# Notebook: a nanobody against an HSP20-like chaperone

The target was an HSP20-like chaperone from a chytrid fungus (Chytridiomycota, exact placement uncertain); the stretch used may be only one domain of it. Proteins of this family typically carry a compact beta-sandwich fold and help keep other proteins from clumping.

Target sequence: MLAPTVLWAQRTNEIFITIDLMDIENPTVNLTAEKLYFQGRSLGKDYEVELKFFNKIDPEASKQSITPRNAFFILIKEEKEKEYWPRLLEAKGKLHYLKTDFGRWKDEDDDDDVPNPMEGLDFSQVS

The binder was a nanobody, a single antibody domain that usually grips its target through three loops, CDR1, CDR2 and CDR3. Its residues are numbered straight along the chain, not by an antibody scheme.

Starting nanobody: QVQLQESGGGLVQAGGSLRLSCAASGNPEIISEVGWYRQAPGKEREFVAAIYGGDGTYYADSVKGRFTISRDNAKNTVYLQMNSLKPEDTAVYYCASGDPEYWGQGTQVTVSS

Predicted complex (target, then binder):
């Protein structure tokens, strides 16, 4: 099993995660308050990743969208109106597959009332 | 202490070119992931381009084909080559590293018509 490239960014109350795989087949997604597990097949190869979060999210409020381009997740932080997480994962250290989503990244002081990024996308609840 | 420093901004005519530099001091890992952003007066900061390890690059649609991001590891520097500049490219340009997170102080680019 290979690790996919994972891009992430955050807001005050949300985490954005992109699994950078095209045409995902047979996806398995397991989301708890503490982690996101993903497994799937893309372009003839099998991928797997487990992301153990720095802090808790609300899986029932969180959403996903799997398209031919990628798998995208909007994770809702359990604690609202708190400081940004210092990192995505509980474990310290760099991982070669985890990248900053500069396109969605906003500095904590710049995070104000922005348009909902889910607008115009087909989302389902993360199971 | 400044960890990222932009340079290369200035005044240029529409259709012209500028090359911005983002020089890191200290740890070479600072430039392993770098994004360029820009902010025009009264507008939100917007993403322009990013470069990752293995030289993967990403561009905002508004600059694709005109801007090129690159990296020189020996000089601990990331570049933004800006060609075919338009008045709407006028902004303060910032570079930022992703991990560790640092921001430059910005360099002004002004494109006159």
């Amino acid at each position: 099993m290979l690790a996919p490239t994972v891009l992430w960014a955050q807001r005050t109350n949300e985490i954005f995660i992109t699994i950078d795989l095209m045409d995902i087949e047979n996806p398995t997604v397991n989301l708890t308050a503490e982690k996101l597990y993903f497994q799937g097949r893309s372009l003839g190869k099998d991928y797997e990743v487990e992301l153990k979060f720095f802090n808790k999210i609300d899986p029932e409020a969180s959403k996903q969208s799997i398209t031919p381009r990628n798998a995208f997740f909007i994770l809702i932080k359990e604690e609202k109106e708190k400081e940004y997480w210092p990192r995505l994962l509980e474990a310290k250290g760099k991982l070669h597959y985890l990248k900053t989503d500069f396109g969605r990244w906003k500095d904590e002081d710049d995070d104000d009332d922005v348009p909902n990024p889910m607008e115009g996308l087909d989302f389902s609840q993360v199971s | 202490q400044v960890q990222l420093q932009e340079s290369g901004g200035g005044l240029v005519q529409a259709g012209g070119s500028l090359r911005l530099s983002c020089a890191a001091s200290g740890n070479p890992e600072i430039i392993s992931e770098v994004g360029w952003y820009r902010q025009a007066p009264g507008k939100e900061r917007e993403f322009v381009a990013a470069i990752y390890g293995g030289d993967g690059t990403y561009y905002a649609d508004s600059v694709k084909g005109r801007f090129t991001i690159s990296r020189d590891n020996a000089k601990n520097t990331v570049y933004l080559q800006m060609n075919s500049l338009k008045p709407e490219d006028t902004a303060v340009y910032y570079c930022a590293s992703g991990d560790p997170e640092y921001w430059g102080q910005g360099t002004q680019v002004t494109v006159s018509s």

The site combined three kinds of surface. Lys94 and Lys99 gave it positive charge, Phe102 and Trp105 offered aromatic faces, and an acidic stretch ran from Asp107 to Asp112. Thr100, on a strand, exposed both its backbone and its side chain.

In the starting model, the binder's Glu33, Tyr37, Phe47, Ala50 and Tyr52 gathered around the target's Phe102. Glu29 and Ser32 reached Lys94, Arg45 paired with Asp110, and Trp103 lay against Trp105. Binder Glu101 also packed on Trp105, but sat near Asp107, which has the same charge.

Nothing here was measured in a laboratory: the structures are computed models, and each effect was called from a structure prediction model's own judgement of the interface.

Each design below was compared with the best one so far, called the parent.

## 1. Ser32→Pro and Tyr52→Gly

Ser32, in CDR1, hydrogen-bonded to the target's Lys94. Tyr52, in CDR2, lay against Lys99 and Phe102 and hydrogen-bonded to the backbone of Thr100. Proline cannot offer serine's hydroxyl, and glycine has no side chain at all.

The binder bearing both replacements was predicted to stick to the target far worse than the parent, so the starting design stayed in place. The model gave no reliable placement for the variant, so its new contacts are unknown. Loss of the tyrosine's broad ring is a likely contributor, though the two changes were not separated.

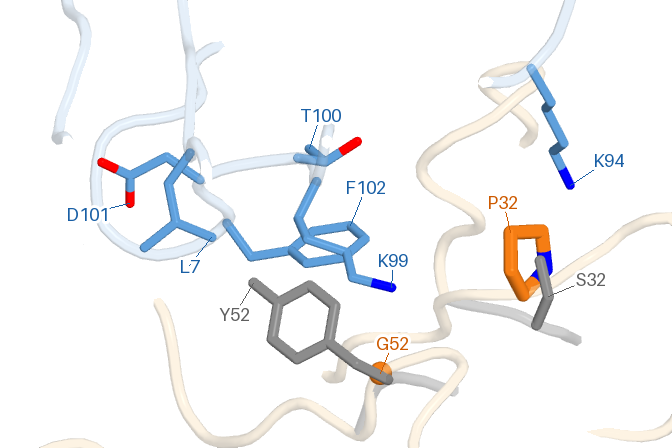
Ser32→Pro and Tyr52→Gly laid onto the earlier design's pose, near target residues Lys94, Lys99, Thr100 and Phe102, with the old side chains gray, the new ones orange and the target's residues blue. Here and below, any dashes link polar atoms that lie close in one sampled model; the text follows the consensus of the predictions, so the two can differ.

## 2. Ser32→Tyr, Glu33→Asp and Val34→Ala

All three positions are in CDR1. Ser32 again started with its hydrogen bond to the target's Lys94. Glu33 packed on Lys99 and Phe102 and hydrogen-bonded to Thr100, at both backbone and side chain. Val34 only grazed Phe102. Aspartate keeps glutamate's charge on a shorter side chain.

With these three replacements, the binder was expected to bind far less strongly, and the parent was kept. No trustworthy docked arrangement emerged. Aspartate may have been too short to keep glutamate's contacts, but the bulky Tyr32 and the trimmed Ala34 could equally have mattered.

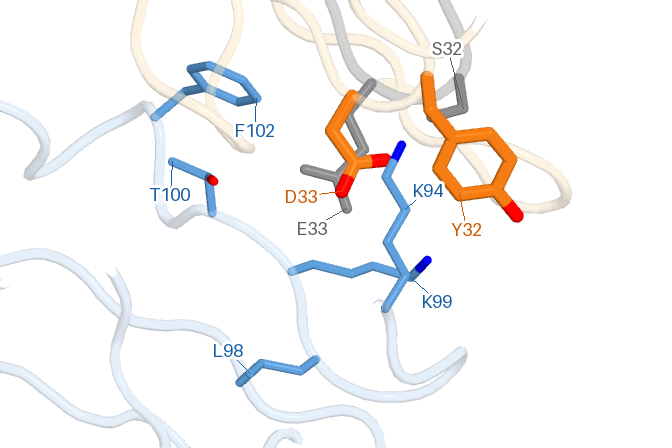
Ser32→Tyr and Glu33→Asp beside the target's Lys94, Lys99, Thr100 and Phe102.

## 3. Gly98→Ala and Glu101→Arg

Both positions are in CDR3. Gly98 made only slight contact with the target's Thr100 and Phe102. Glu101 packed on Trp105 with its negative charge close to that of Asp107. The replacements added one methyl group at 98 and reversed the charge at 101.

Checked in silico, the pair looked like a binder upgrade. Both replacements were carried forward into a new parent.

In the new model, Ala98 packed on Thr100, Phe102 and Trp105. Arg101 kept its contact with Trp105 and formed salt bridges with Asp107 and Asp109. Elsewhere, the binder's Tyr52 gained packing on Thr100, and Trp103 gained a hydrogen bond to Asp107. Exchanging a repelled charge for an attracted one is a plausible main reason, but the methyl group may have helped too.

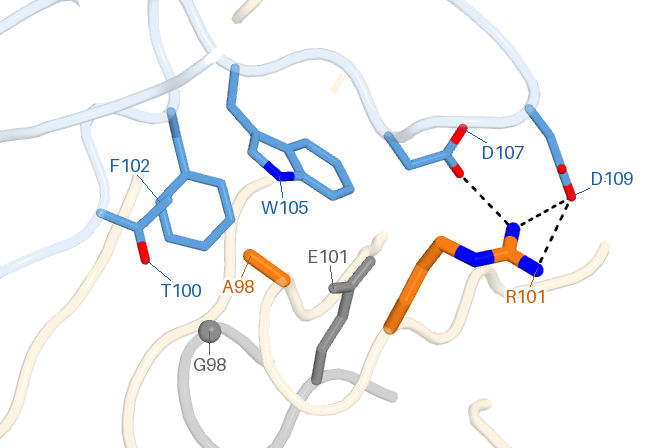
Gly98→Ala and Glu101→Arg beside the target's Thr100, Phe102, Trp105, Asp107 and Asp109.

## 4. Ala50→Met, Tyr52→Ser and Arg101→Val

Ala50, in CDR2, packed its small side chain on the target's Phe102. Tyr52 covered Lys99, Thr100 and Phe102 and held the backbone of Thr100. Arg101 had its salt bridges to Asp107 and Asp109. This design put a long side chain at 50, a short polar one at 52 and an uncharged one at 101.

For this triple variant, the interface was predicted to bind far worse, and the parent stood. Its docked position could not be resolved with confidence. Valine cannot form arginine's salt bridges, and serine lacks tyrosine's ring, so several losses may have added up.

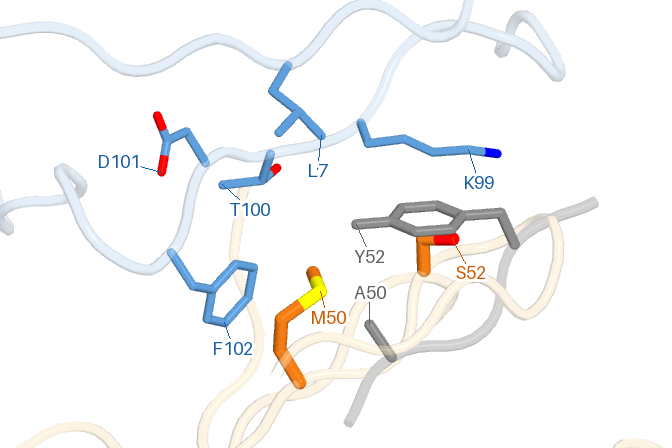
Ala50→Met and Tyr52→Ser near the target's Lys99, Thr100 and Phe102.

## 5. Ala50→Arg and Ala96→Ile

Ala50 was again in contact with the target's Phe102. Ala96, in CDR3, lightly touched Phe102 and Trp105. Both replacements were larger, and the one at 50 also brought a positive charge.

Predicted engagement of the target by this variant waned sharply, leaving the parent unchanged. The model offered no dependable pose. Added bulk beside Phe102 is a reasonable suspect at either position, but the pair cannot say which one did the harm.

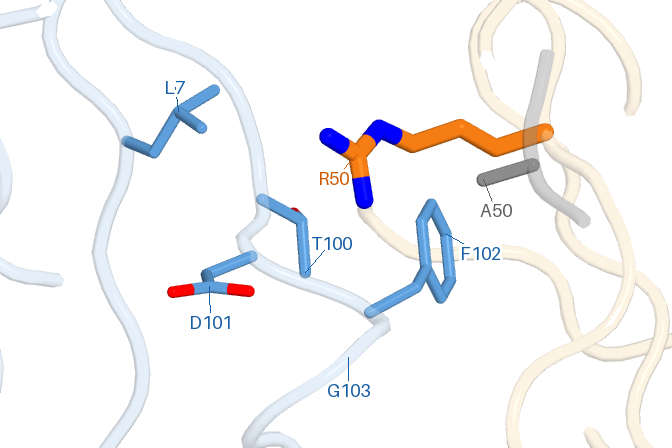
Ala50→Arg near the target's Thr100, Phe102 and Gly103.

## 6. Glu29→Asp, Ser32→Asp and Ala98→Gly

In the parent, Glu29 and Ser32, both in CDR1, made only passing contact with the target's Lys94. Ala98 packed on Thr100, Phe102 and Trp105. The design shortened one acid, introduced another and took back the methyl group at 98.

The binder bearing these replacements was predicted to stick to the target about as well as the parent, which was retained with Ala98 in place.

Asp32 formed a salt bridge with Lys99, while Asp29 still only brushed Lys94. Gly98 kept just a light touch on Thr100 and Phe102. The binder's Arg101 lost its packing on Asp107 and its salt bridge with Asp109, and Trp103 lost its packing on Trp105. The new charge pairing may have offset those losses.

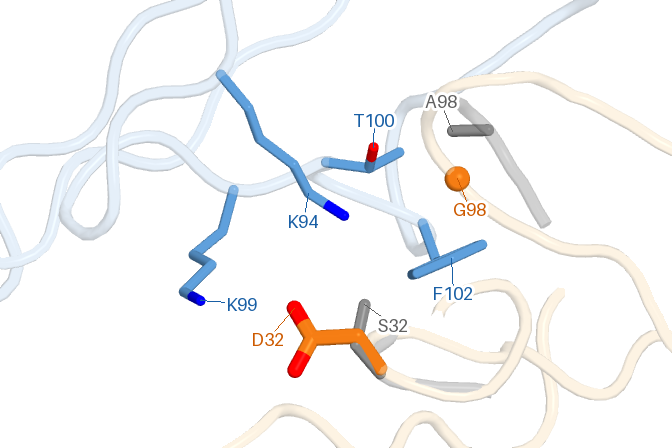
Ser32→Asp and Ala98→Gly near the target's Lys94, Lys99, Thr100 and Phe102, with the old binder laid onto the new pose.

## 7. Glu29→Tyr and Gly56→Ser

Glu29 sat at the edge of the interface, just within reach of the target's Lys94. Gly56, in CDR2, had no steady contact with the target. The first replacement exchanged an acid for an aromatic ring, and the second added a small hydroxyl-bearing side chain.

With these two replacements, the binder was predicted to bind the target more strongly. Tyr29 and Ser56 joined the parent.

The contacts changed very little: Tyr29 still only skimmed Lys94, and Ser56 came into light contact with Lys99. They do not explain the gain, and nothing shows which replacement mattered more.

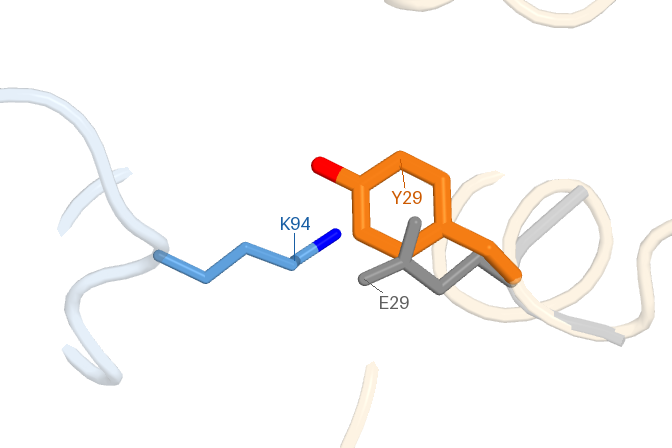
Glu29→Tyr beside the target's Lys94, with the old binder laid onto the new pose.

## 8. Ile30→Val, Ser32→Asp and Gly53→Pro

Ile30, in CDR1, had no steady contact with the target. Ser32 hydrogen-bonded to Lys94. Gly53, in CDR2, lightly touched Lys99. Aspartate had already been tried at 32, in different company.

In silico, the triple replacement looked like a binder upgrade. Val30, Asp32 and Pro53 were all carried into the parent.

Asp32 now formed a salt bridge with Lys94. Val30 remained without steady contact, and Pro53 touched Lys99 as lightly as glycine had. The binder's Tyr52 gave up its packing on Thr100. Opposite charges meeting at Lys94 offer a sensible reason for the gain, but the other two changes may have contributed.

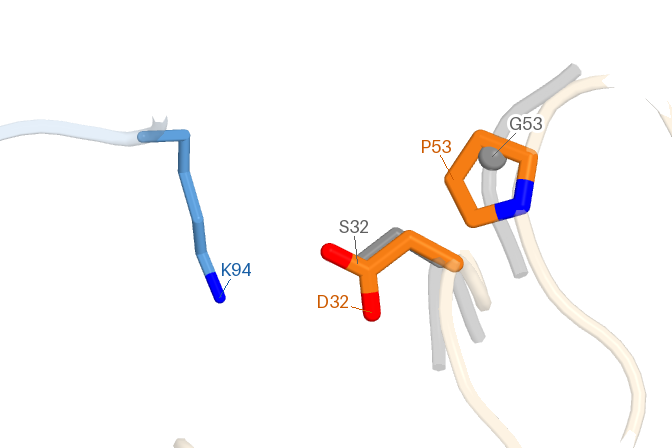
Ser32→Asp and Gly53→Pro near the target's Lys94.

## 9. Glu33→Lys and Tyr58→Leu

Glu33 hydrogen-bonded to the backbone and side chain of the target's Thr100 and packed on Phe102. Tyr58, in CDR2, packed on Leu7 and hydrogen-bonded to Asp20. Lysine reversed the charge at 33, while leucine kept a greasy side chain at 58 without the hydroxyl.

For this variant, the interface was predicted to bind far worse, and the parent was kept. The model could not place the pair convincingly. Lysine brought positive charge to a region that already holds Lys94 and Lys99, a likely handicap, while leucine could not replace tyrosine's hydrogen bond.

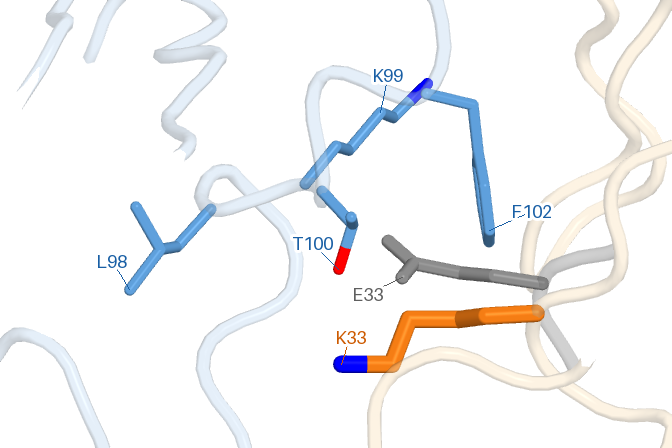
Glu33→Lys near the target's Lys99, Thr100 and Phe102.

## 10. Pro53→Arg and Asp99→Trp

Pro53 lightly touched the target's Lys99. Asp99, in CDR3, had no steady contact in the parent. The replacements introduced a long positive side chain and a large aromatic one.

Predicted engagement of the target persisted essentially unchanged. The parent was retained, with Pro53 and Asp99.

Trp99 packed on the target's Trp8, Pro86 and Trp105 and hydrogen-bonded to Thr100. Arg53, however, sat close to Lys94, which has the same charge, and the binder's Trp103 lost its packing on Trp105. New aromatic contact may simply have been balanced by these costs.

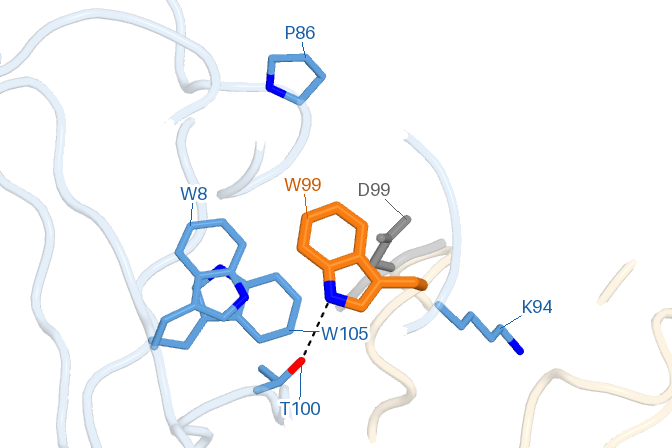
Asp99→Trp beside the target's Trp8, Pro86, Thr100 and Trp105.

## 11. Asp32→Leu, Gly35→Glu and Ala98→Val

Asp32 held its salt bridge with the target's Lys94. Gly35, in CDR1, just met Phe102, and Ala98 packed on Thr100, Phe102 and Trp105. The design removed a charge at 32, added one at 35 and enlarged the side chain at 98.

The binder bearing all three was predicted to stick to the target far worse than the parent, which was left as it was. The model did not commit to a binding arrangement. Leucine cannot form the Lys94 salt bridge, but the charge at 35 and the bulk at 98 are also possible causes.

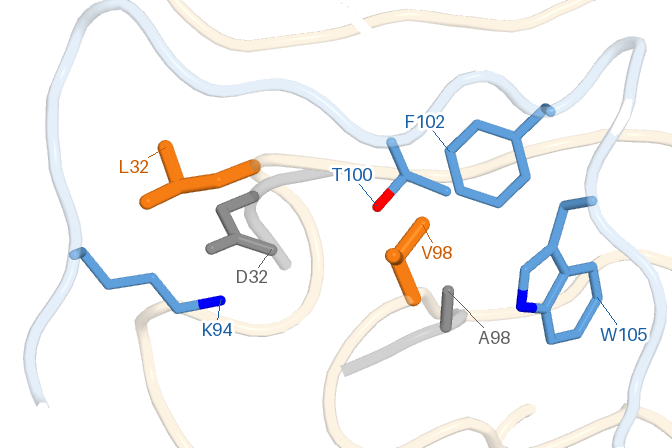
Asp32→Leu and Ala98→Val laid onto the earlier design's pose, near the target's Lys94, Thr100, Phe102 and Trp105.

## 12. Tyr52→Phe and Ala98→Thr

Tyr52 packed on the target's Lys99 and Phe102 and hydrogen-bonded to the backbone of Thr100. Phenylalanine keeps the ring but lacks the hydroxyl. At 98, threonine added size and polarity where alanine touched Thr100, Phe102 and Trp105.

With both replacements, the binder was expected to bind less strongly, a plain drop, and the parent was kept.

This variant did yield a usable pose. Phe52 packed on Lys99, Thr100 and Phe102 but no longer had the hydrogen bond. Thr98 touched the same three residues as alanine. The binder's Lys64 also came near the target's Arg69, two like charges. The missing hydrogen bond is the clearest candidate, though Thr98 was not tested apart.

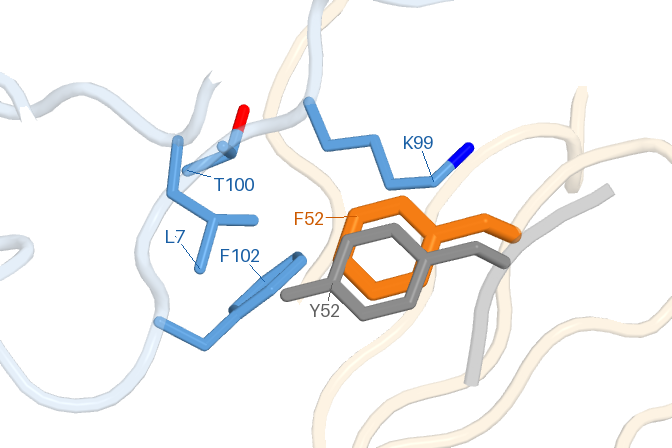
Tyr52→Phe near the target's Lys99, Thr100 and Phe102.

## 13. Ala50→Ile and Asp99→Glu

Ala50 packed on the target's Phe102, while Asp99 had no steady contact. Isoleucine is bulkier and branched; glutamate keeps aspartate's charge on a longer side chain.

Checked in silico, the pair looked like a severe binder downgrade, so neither replacement was adopted. No firm pose came with the prediction. Isoleucine may have crowded the space next to Phe102, but the role of Glu99 remains open.

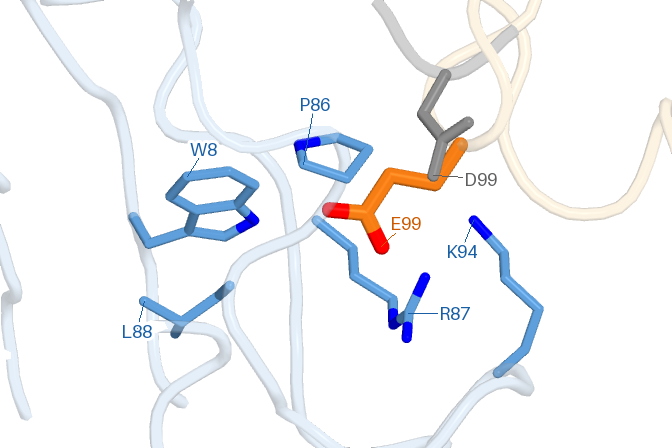
Asp99→Glu near the target's Trp8, Pro86 and Lys94.

## 14. Ala50→Glu and Ala98→Val

The two alanines both packed on the target's Phe102, and Ala98 also reached Thr100 and Trp105. Glutamate brought length and negative charge to 50, while valine brought extra bulk to 98.

For this variant, the interface was predicted to bind far worse, and both alanines stayed. Where the variant would sit was left uncertain. A charged side chain facing an aromatic one is a poor match, and either replacement may have been too large.

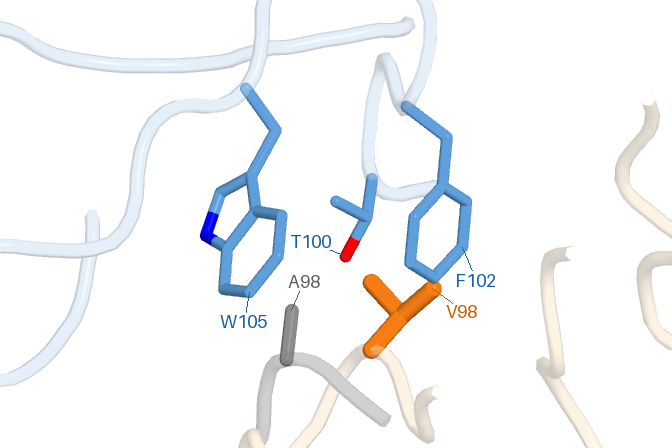
Ala98→Val laid onto the earlier design's pose, near the target's Thr100, Phe102 and Trp105.

## 15. Glu33→Leu and Ala96→Asp

Glu33 held the target's Thr100 through hydrogen bonds and packed on Phe102. Ala96 lightly touched Phe102 and Trp105. Leucine is similar in size to glutamate but has no polar group; aspartate placed a charge near two aromatic residues.

Predicted engagement of the target waned steeply, and the parent remained. The model returned no arrangement worth reading in detail. Leucine cannot make glutamate's hydrogen bonds, which probably hurt, but Asp96 could share the blame.

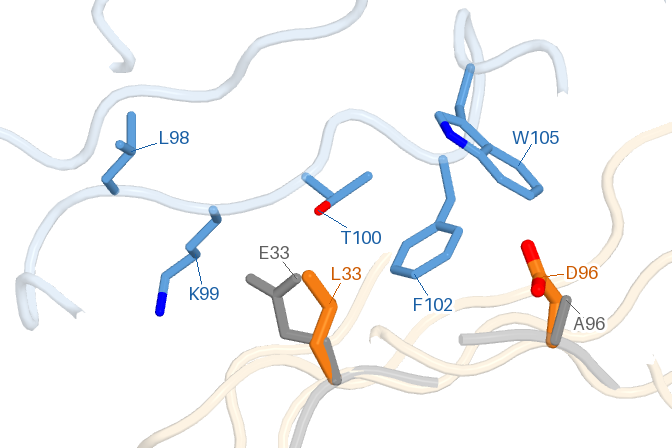
Glu33→Leu and Ala96→Asp laid onto the earlier design's pose, near the target's Thr100, Phe102 and Trp105.

## 16. Ala50→Phe, Tyr52→Trp and Ala98→Glu

All three positions met the target's Phe102. Tyr52 also hydrogen-bonded to the backbone of Thr100, and Ala98 also packed on Thr100 and Trp105. The design placed large aromatic side chains at 50 and 52 and a longer, charged one at 98.

The binder bearing these replacements was predicted to stick to the target far worse than the parent, which did not change. Its placement was too uncertain to interpret. Crowding around Phe102 is the simplest explanation, without showing which side chain was at fault.

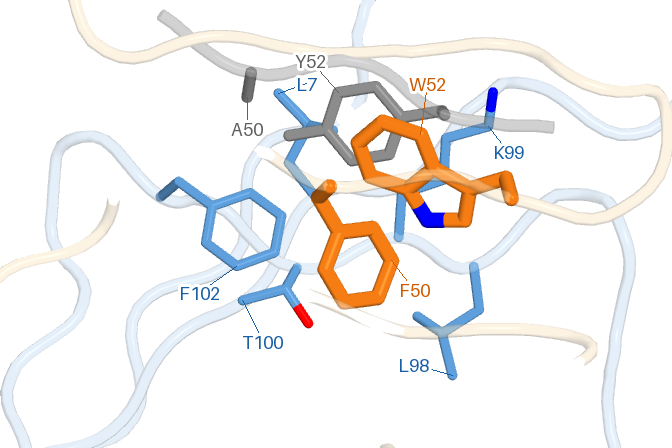
Ala50→Phe and Tyr52→Trp near the target's Lys99, Thr100 and Phe102.

## 17. Tyr52→Met and Asp99→Trp

Tyr52 had its usual packing on the target's Lys99 and Phe102 and its hydrogen bond to Thr100's backbone. Asp99 had no steady contact. Methionine is flexible and greasy, with neither ring nor hydroxyl. Trp99 had appeared before, alongside Arg53.

With this pair, the binder was expected to bind far less strongly, and the parent was kept. No credible pose was available. Because Trp99 had earlier been tolerated in other company, suspicion leans towards Met52, although the two together may behave differently.

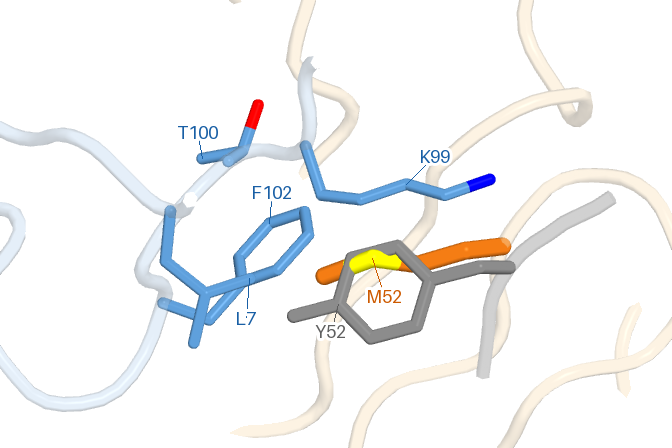
Tyr52→Met near the target's Lys99, Thr100 and Phe102.

## The best design

The best design was the parent established with Val30, Asp32 and Pro53, which also carried Tyr29, Ser56, Ala98 and Arg101. It was predicted to be far better than the starting nanobody, though confidence in its modelled interface was only moderate.

Final nanobody: QVQLQESGGGLVQAGGSLRLSCAASGNPYVIDEVGWYRQAPGKEREFVAAIYPGDSTYYADSVKGRFTISRDNAKNTVYLQMNSLKPEDTAVYYCASADPRYWGQGTQVTVSS

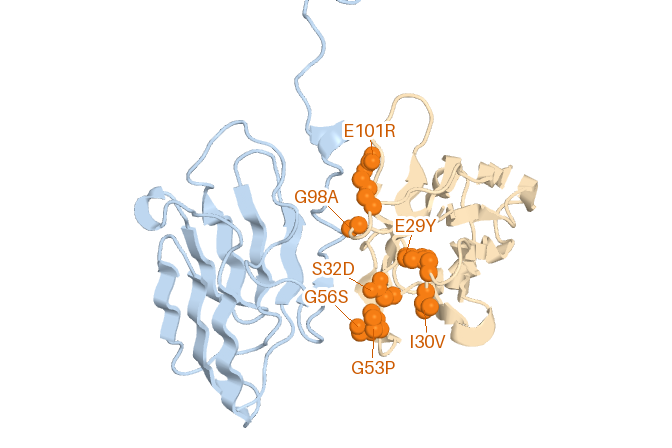
The whole final complex, with the target pale blue, the binder pale orange and the side chains that differ from the start shown as orange spheres.

## What this target wants from a binder

The predictions favor a snug, mostly aromatic grip on the target's Phe102, framed by well-placed charges. Tyr37, Phe47, Ala50 and Tyr52 of the binder all met that residue. Position 50 appears to want a small side chain: every replacement tried there was larger and came with a large predicted loss, though always beside other changes. Position 52 favors tyrosine, which combines a ring with a hydrogen bond to Thr100's backbone. Phenylalanine kept the packing without that bond and still came with a drop.

Position 33 favors glutamate, whose length and acid group suit Thr100. Shorter, greasy and positively charged substitutes all fell far behind, again in mixed company. Position 98 favors alanine, with glycine possibly tolerable; designs with threonine, valine or glutamate there all did worse.

Charge should complement the surface. Asp32 suits Lys94, while Arg45 and Arg101 suit the acidic stretch from Asp107 to Asp110. An acid at 101 would face like charge, and a positive side chain near Lys94 or Lys99 has little to recommend it.

Tyr58, with its contacts to Leu7 and Asp20, seems worth keeping, on the evidence of a single paired test. Tryptophan at 99 can reach new aromatic surface, but brought no predicted gain. The benefits that arrived with Tyr29, Ser56, Val30 and Pro53 remain unassigned, and testing each alone would be the natural way to settle them.